User: A histidine on a helix of the bacterial chemotaxis protein CheY faces this nanobody. Both chains are numbered sequentially, with no antibody scheme.

CheY target: MPATQVLVVDDVRSERLLLRHALVDVEPAVEIVEADGHEGALAAYRRRPADVVFLDVVLRAATGLRTLEELLAFDPRAFVVMVSHHSTREHVLQALRLGARDFVVKPFSLQKLADILARAAHERRALTPLSP

Starting nanobody: EVQLVESGGGLVQPGGSLRLSCAASDYTFIIEVMGWYRQAPGKGREFVAAIASSGSAAYADSVKGRFTISRDNSKNTVYLQMNSLRAEDTAVYYCAAIIDDSPRFRYWGQGTQVTVSS

The two are predicted to dock like this:
């Protein structure tokens, strides 16, 4: 099976490195592409659609929710996970209503990340036709 | 060449607390990610916690809620506050750092022993 393709979107470099490390610790074979904002995320996804996108709710020039909406407009099957320092019931429901597949609250739990990667891999296998 | 020096290990009773510290020296820039791993006898090295220079953290599920990682960027120092300690927390604790774009920790301290015993 090909390695799981992950896109990490956060405008803060140390945040991206932390998440990248956590993902590699959970799944060493993962391939990670990083973007530092809205435009970069859209460009990266269009160039090579990821199996899962970790998207920070707060981006410098735009909200992550706008990026979520545009990713889904481009690819309705995009597997987007919102990442935030804060989680209220309202914030989680808003993300899910907009089409996010999950919501991760910092600080990260490695098990939560592992569960997300497993779901994305399972969904990818379901979309790939069975071999003859 | 960055050097990592851990301190704060020791012997503690179950339910007790310890605070580990790790200071980086010979490095003038803020270290992007610092963290802690541990290795119990006969086991592989396992992730405990990591913290970005921005303050965001990640934890292994086995320690989340009991351990708190923090840092002082002006000193390139990372701390691990360990509360509600259990026998299974007994291990050598290693400080680690990511300085470059590597997804893996490449710089390690020599370790400090934590023993939780009644």
């Amino acid at each position: 099976m090909p390695a799981t393709q992950v896109l990490v979107v956060d405008d803060v470099r140390s945040e991206r490195l932390l998440l990248r490390h956590a993902l590699v610790d959970v799944e060493p074979a993962v391939e990670i592409v990083e973007a530092d904002g809205h435009e970069g995320a859209l460009a990266a996804y269009r160039r090579r659609p990821a199996d899962v996108v970790f998207l920070d709710v707060v981006l410098r020039a735009a909200t992550g929710l706008r990026t979520l909406e545009e990713l889904l407009a481009f690819d309705p099957r995009a597997f987007v996970v919102m990442v935030s320092h804060h989680s209220t019931r309202e914030h989680v429901l808003q993300a899910l209503r907009l089409g996010a597949r999950d919501f991760v609250v910092k600080p990260f739990s490695l098990q939560k990340l592992a569960d997300i990667l497993a779901r994305a891999a399972h969904e990818r296998r379901a979309l790939t036709p069975l071999s003859p | 060449e960055v050097q990592l020096v851990e301190s704060g290990g020791g012997l503690v009773q179950p339910g007790g607390s310890l605070r580990l510290s790790c200071a980086a020296s010979d490095y003038t820039f803020i270290i992007e990610v610092m963290g802690w791993y541990r290795q119990a006898p006969g086991k592989g090295r396992e992730f405990v916690a990591a913290i970005a220079s921005s303050g965001s953290a990640a934890y292994a599920d086995s320690v989340k809620g009991r351990f708190t990682i923090s840092r002082d960027n002006s000193k390139n120092t990372v701390y691990l506050q360990m509360n509600s300690l259990r026998a299974e927390d007994t291990a050598v604790y290693y400080c680690a750092a990511i300085i470059d774009d590597s997804p893996r920790f490449r710089y390690w301290g020599q370790g400090t022993q934590v023993t939780v015993s009644s």

How do they meet?

Advisor: All structures and effects here are predictions, not measurements, and real binding may differ. The histidine is CheY's His21, on a helix with Arg13, Ser14, Glu15, Leu17, Leu18 and Asp25. The nanobody covers this helix, while its CDR2 also pairs backbones with CheY's Phe108 and Leu110.

User: Is the A50I+R104D mutant better, worse or tied with the start?

Advisor: Better, by prediction, so it becomes the running best. In CDR2, Ala50 only grazes CheY's Leu18, whereas Ile50 rests against Leu18 and Ala22, plausibly filling a hydrophobic gap. In CDR3, Arg104 lies against CheY's Val24, but Asp104 has no lasting partner. Neither replacement can be credited separately.

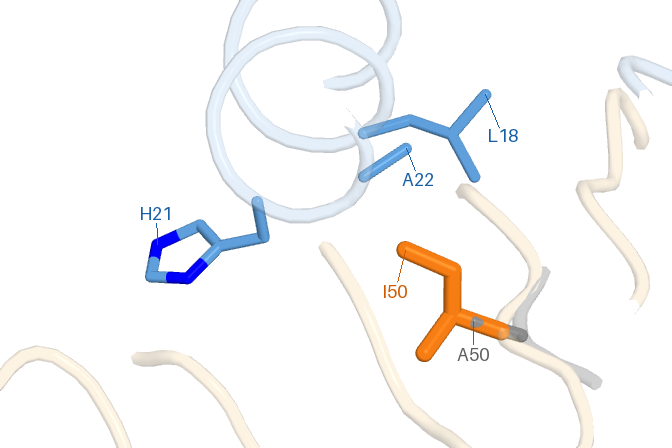
A50I near CheY's Leu18, His21 and Ala22, with the old side chain gray, the new one orange and target residues blue. The close-ups each come from a single predicted structure, whose polar contacts are dashed; the text follows the consensus of the predictions, so the two can differ.

User: How does I30D+D100E+R106Y change binding?

Advisor: It sharply erodes predicted binding, and no reliable pose emerges. In the running best, CDR1's Ile30 has no steady contact and CDR3's Asp100 only brushes CheY's Arg13 and Leu17. CDR3's Arg106 hydrogen-bonds to CheY's His21 and forms a salt bridge with Asp25, which tyrosine cannot make. The blame cannot be divided.

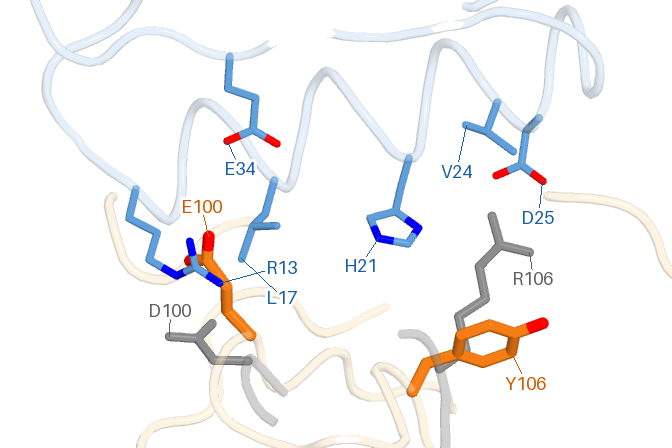
R106Y and D100E overlaid on the earlier pose, near CheY's Arg13, Leu17, His21 and Asp25.

User: What does R106Y alone do to the bound state?

Advisor: The modelled bound state is strongly destabilised. Tyr106 leans on CheY's His21, but the hydrogen bond and the Asp25 salt bridge are gone. With these neighbours, ring contact apparently cannot compensate.

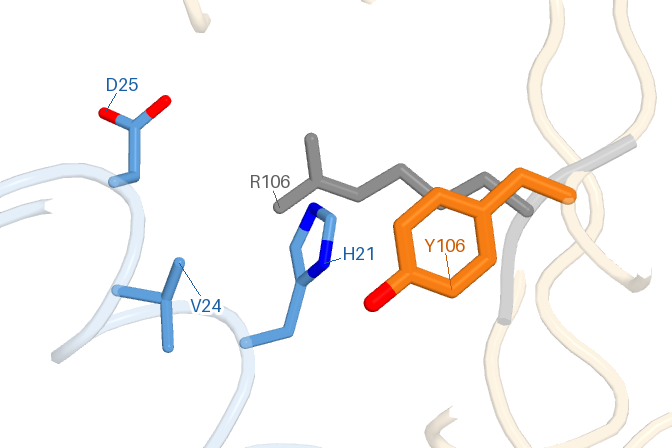
R106Y beside CheY's His21, Val24 and Asp25.

User: I need something at least as good as the running best. Does I50R+Y59F+R106H clear that bar?

Advisor: No, it is predicted to fall far short, with no trustworthy pose. Arg50 brings charge to the hydrophobic spot by CheY's Leu18, and His106 is unlikely to keep the salt bridge. Phe59 removes the hydroxyl from a CDR2 ring lying against CheY's Pro107. Any of these could contribute.

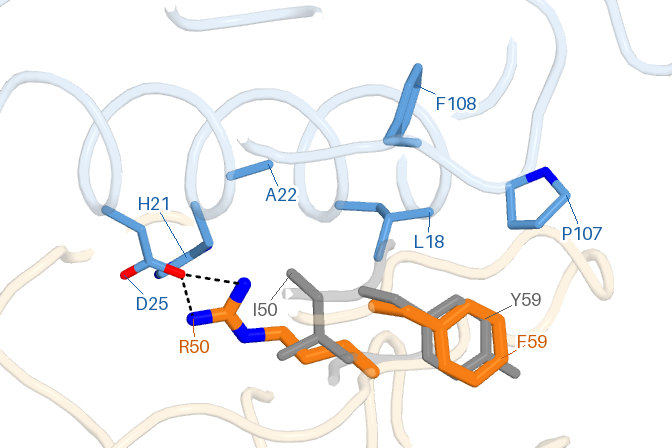
Y59F and I50R with CheY's Leu18, Ala22, Pro107 and Phe108.

User: I only have budget for improvements. Does D100E+F105E+R106Y qualify?

Advisor: It qualifies: predicted binding goes up, making this the running best. Glu100, like Asp100, only skims CheY's Arg13 and Leu17. Glu105 gives up Phe105's contact with CheY's His21, while Tyr106 both touches and hydrogen-bonds to that histidine. The nanobody's Ile98 also reaches CheY's Leu17. Perhaps removing one ring lets the other settle, though F105E is not tested alone. A replacement that hurts by itself can belong to a favorable combination.

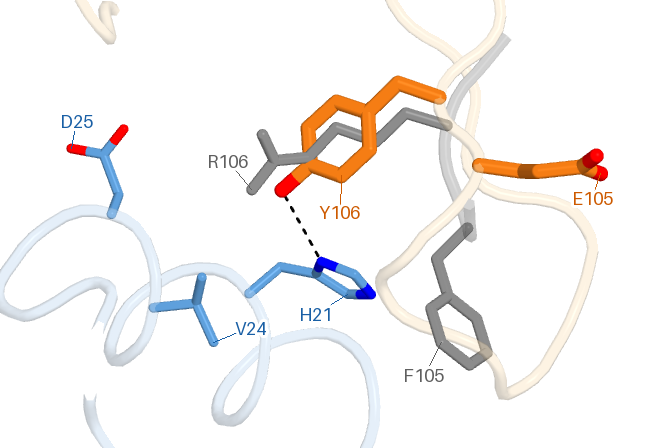
R106Y and F105E near CheY's His21, Val24 and Asp25.

User: Better, worse or a tie for A57T?

Advisor: Far worse in the prediction. Thr57, in CDR2, keeps alanine's backbone hydrogen bond with CheY's Phe108. However, the nanobody's Tyr59 loses its backbone bond to CheY's Leu110, Lys64 its bond to Pro107, and Ile98 its contact with Leu17. The branched side chain may disturb the backbone pairing.

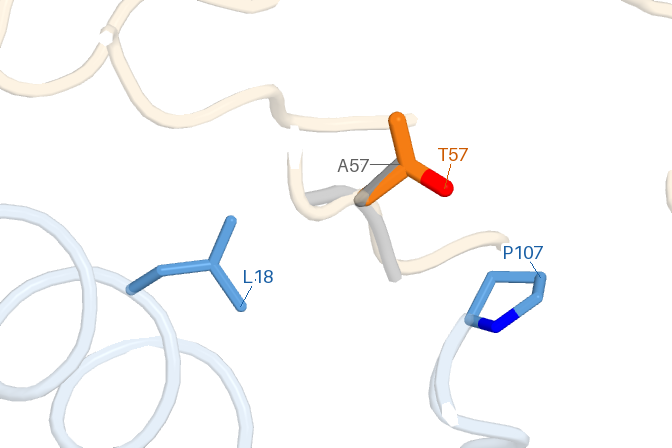
A57T near CheY's Leu18 and Pro107.

User: Briefly, how does S56D affect binding?

Advisor: Expected binding drops steeply, leaving no dependable pose. CDR2's Ser56 hydrogen-bonds to CheY's Glu15, and aspartate would probably repel that carboxylate.

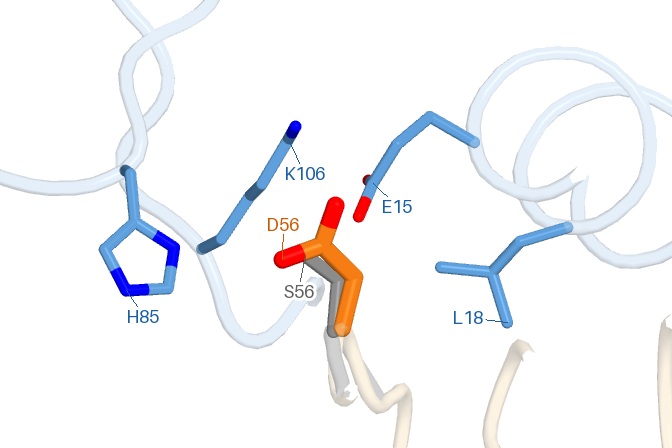
S56D overlaid on the earlier pose, with CheY's Glu15, Leu18, His85 and Lys106.

User: How does the bound state fare with I50A+A57T?

Advisor: It is greatly destabilised in the model. Ala50 retains little of isoleucine's contact with CheY's Leu18. Thr57 still bonds to Phe108, but the nanobody's Tyr59, Asp61 and Lys64 lose bonds to CheY's backbone at Leu110, Gln111 and Pro107. Since A57T is so costly alone, the share due to I50A is unclear.

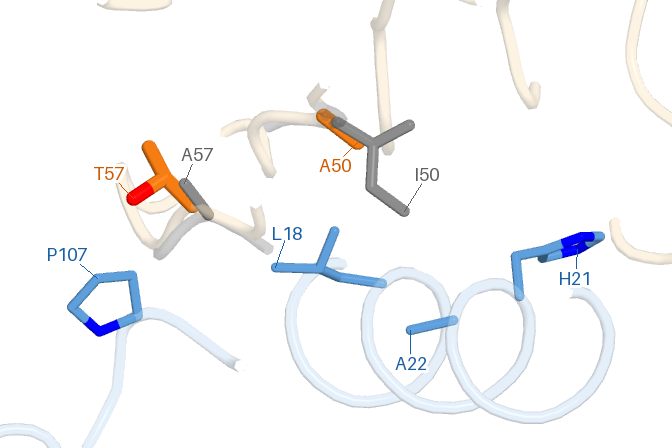
A57T and I50A with CheY's Leu18, His21, Ala22 and Pro107.

User: Does A57T+I98G at least match the running best?

Advisor: No, it is predicted to miss by a wide margin. In CDR3, Gly98 loses most of isoleucine's contact with CheY's Leu17 and His21. Thr57 keeps its own bond, yet the same neighbouring bonds disappear, despite gains such as Ser56 bonding to CheY's His85. The recurring losses implicate threonine and leave glycine's cost uncertain.

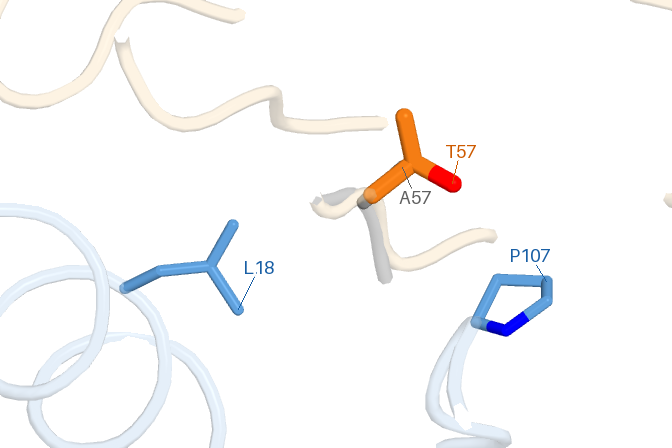
A57T shown with CheY's Leu18 and Pro107.

User: Does S54Y+I98P earn a place in my budget?

Advisor: It doesn't; computed binding falls heavily, and the pose is unresolved. CDR2's Ser54 hydrogen-bonds to CheY's Ser14 and Glu15, where tyrosine may be too bulky. Proline could bend CDR3 where Ile98 meets CheY's Leu17 and His21. Either may be responsible.

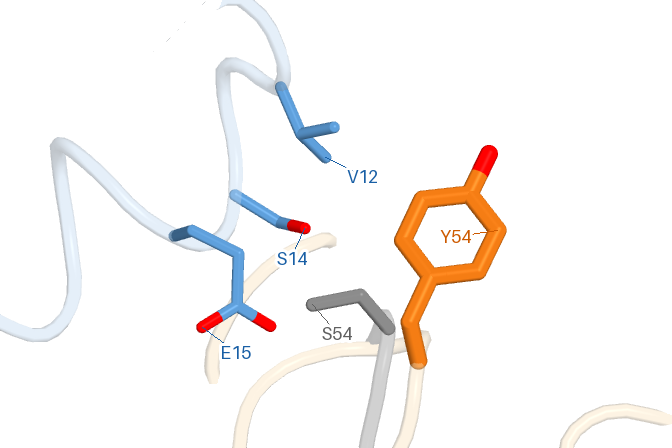
S54Y beside CheY's Val12, Ser14 and Glu15.

User: Which tag fits Y106T: better, worse or tie?

Advisor: Worse, by a large predicted margin. Tyr106 lies against CheY's His21 and hydrogen-bonds to it, while Thr106 hardly reaches it. The nanobody's Tyr37 gains a bond to His21, apparently too little to make up for the shorter side chain.

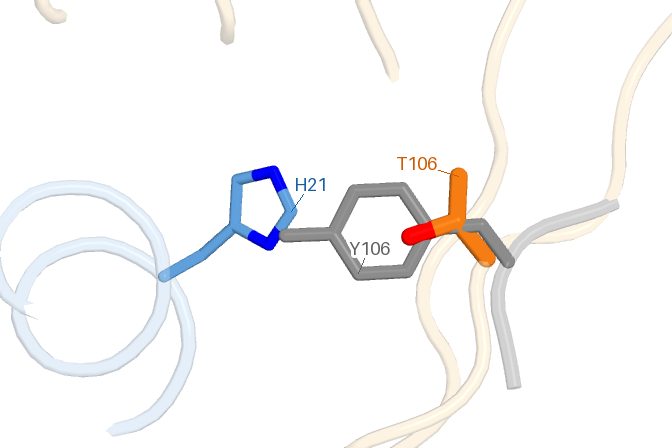
Y106T next to CheY's His21.

User: What happens to binding with S54D+E100V?

Advisor: It is predicted to weaken drastically, with no credible pose. Asp54 puts negative charge where serine bonds to CheY's Glu15. Val100 replaces a glutamate only loosely touching CheY's Arg13 and Leu17, so position 54 is the likelier suspect.

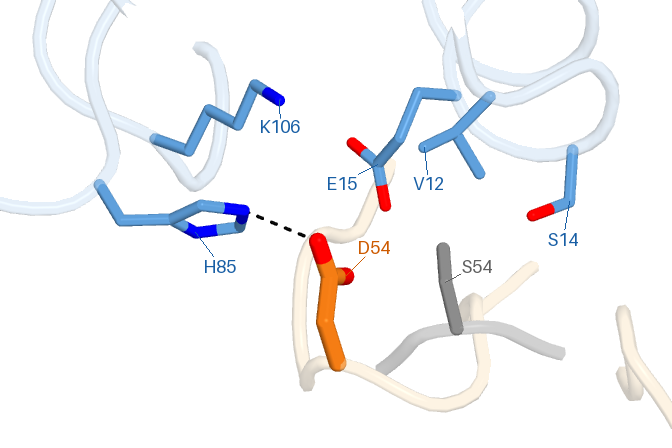
S54D with CheY's Val12, Ser14, Glu15, His85 and Lys106.

User: And the impact of S54D alone on the bound state?

Advisor: Severe predicted destabilisation, again without a reliable pose, so this replacement suffices. The spot by CheY's Ser14 and Glu15 seems to need a small, neutral hydrogen-bond donor, which neither aspartate nor tyrosine is.

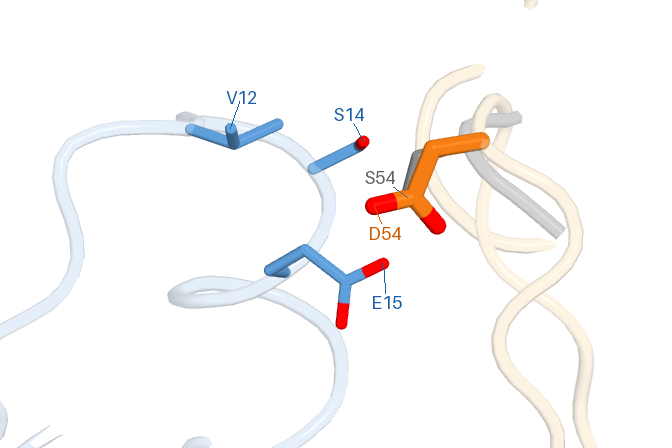
S54D overlaid on the earlier pose, near CheY's Val12, Ser14 and Glu15.

User: Is S56Y at least as good as the running best?

Advisor: No, it is expected to be far poorer, and its placement is uncertain. Tyrosine has a hydroxyl, but probably holds it too far out to reproduce Ser56's bond to CheY's Glu15. Together with S56D, this suggests that size and charge both matter.

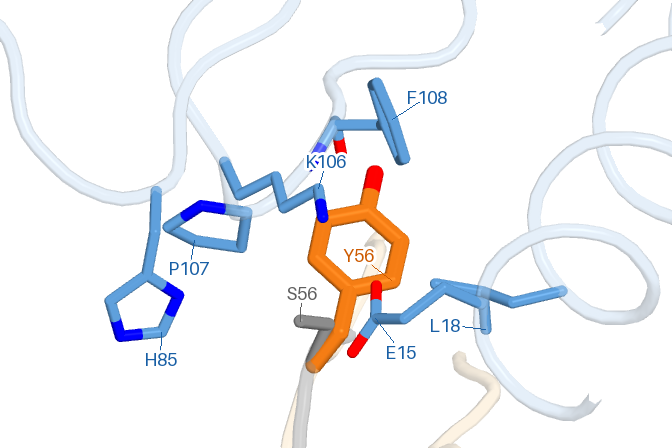
S56Y overlaid on the earlier pose, with CheY's Glu15, His85, Lys106 and Phe108.

User: Does I99T qualify as an improvement?

Advisor: It does; predicted binding rises, and it becomes the running best. CDR3's Ile99 only grazes CheY's Arg13, Thr99 has no persistent contact, and neighbouring Ile98 loses touch with CheY's Leu17. The contacts do not explain this gain.

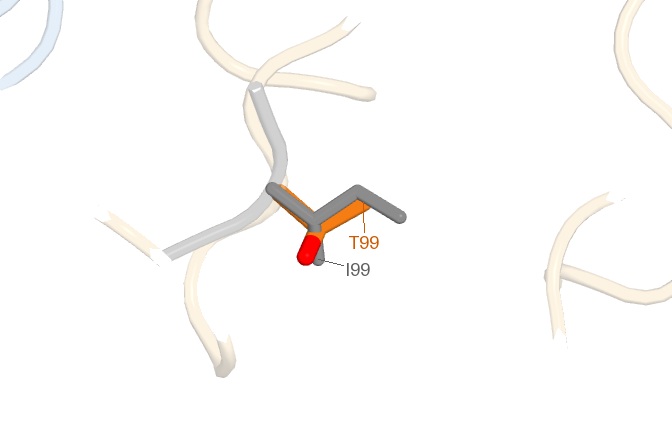
I99T, with no CheY residue close enough to be drawn.

User: Which design comes out best overall?

Advisor: The one carrying A50I+I99T+D100E+R104D+F105E+R106Y, predicted to be far better than the start, with a confidently modelled interface.

Final nanobody: EVQLVESGGGLVQPGGSLRLSCAASDYTFIIEVMGWYRQAPGKGREFVAIIASSGSAAYADSVKGRFTISRDNSKNTVYLQMNSLRAEDTAVYYCAAITEDSPDEYYWGQGTQVTVSS

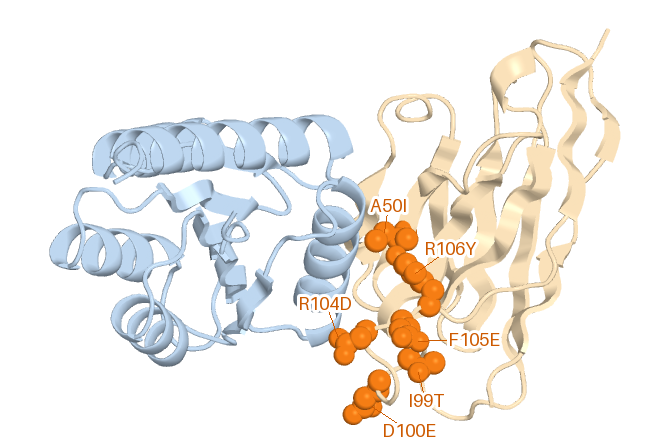
The final complex, with CheY pale blue, the nanobody pale orange and side chains differing from the start as orange spheres.

User: What does CheY want from a binder?

Advisor: The predictions favor small, neutral serines at nanobody positions 54 and 56, facing CheY's Glu15, and alanine at 57, preserving the backbone pairing with Phe108 and Leu110. The best design covers CheY's Leu17, Leu18 and His21 with hydrophobic Val33, Ile50 and Ile98, and keeps Glu32 paired with CheY's Arg13, though these are not tested singly.

At 106, the predictions favor a long side chain reaching CheY's His21: arginine in the original loop, or tyrosine alongside Glu100 and Glu105. They disfavor acidic or bulky residues at 54 and 56, threonine at 57 or 106, and giving up the Asp25 salt bridge through R106Y alone.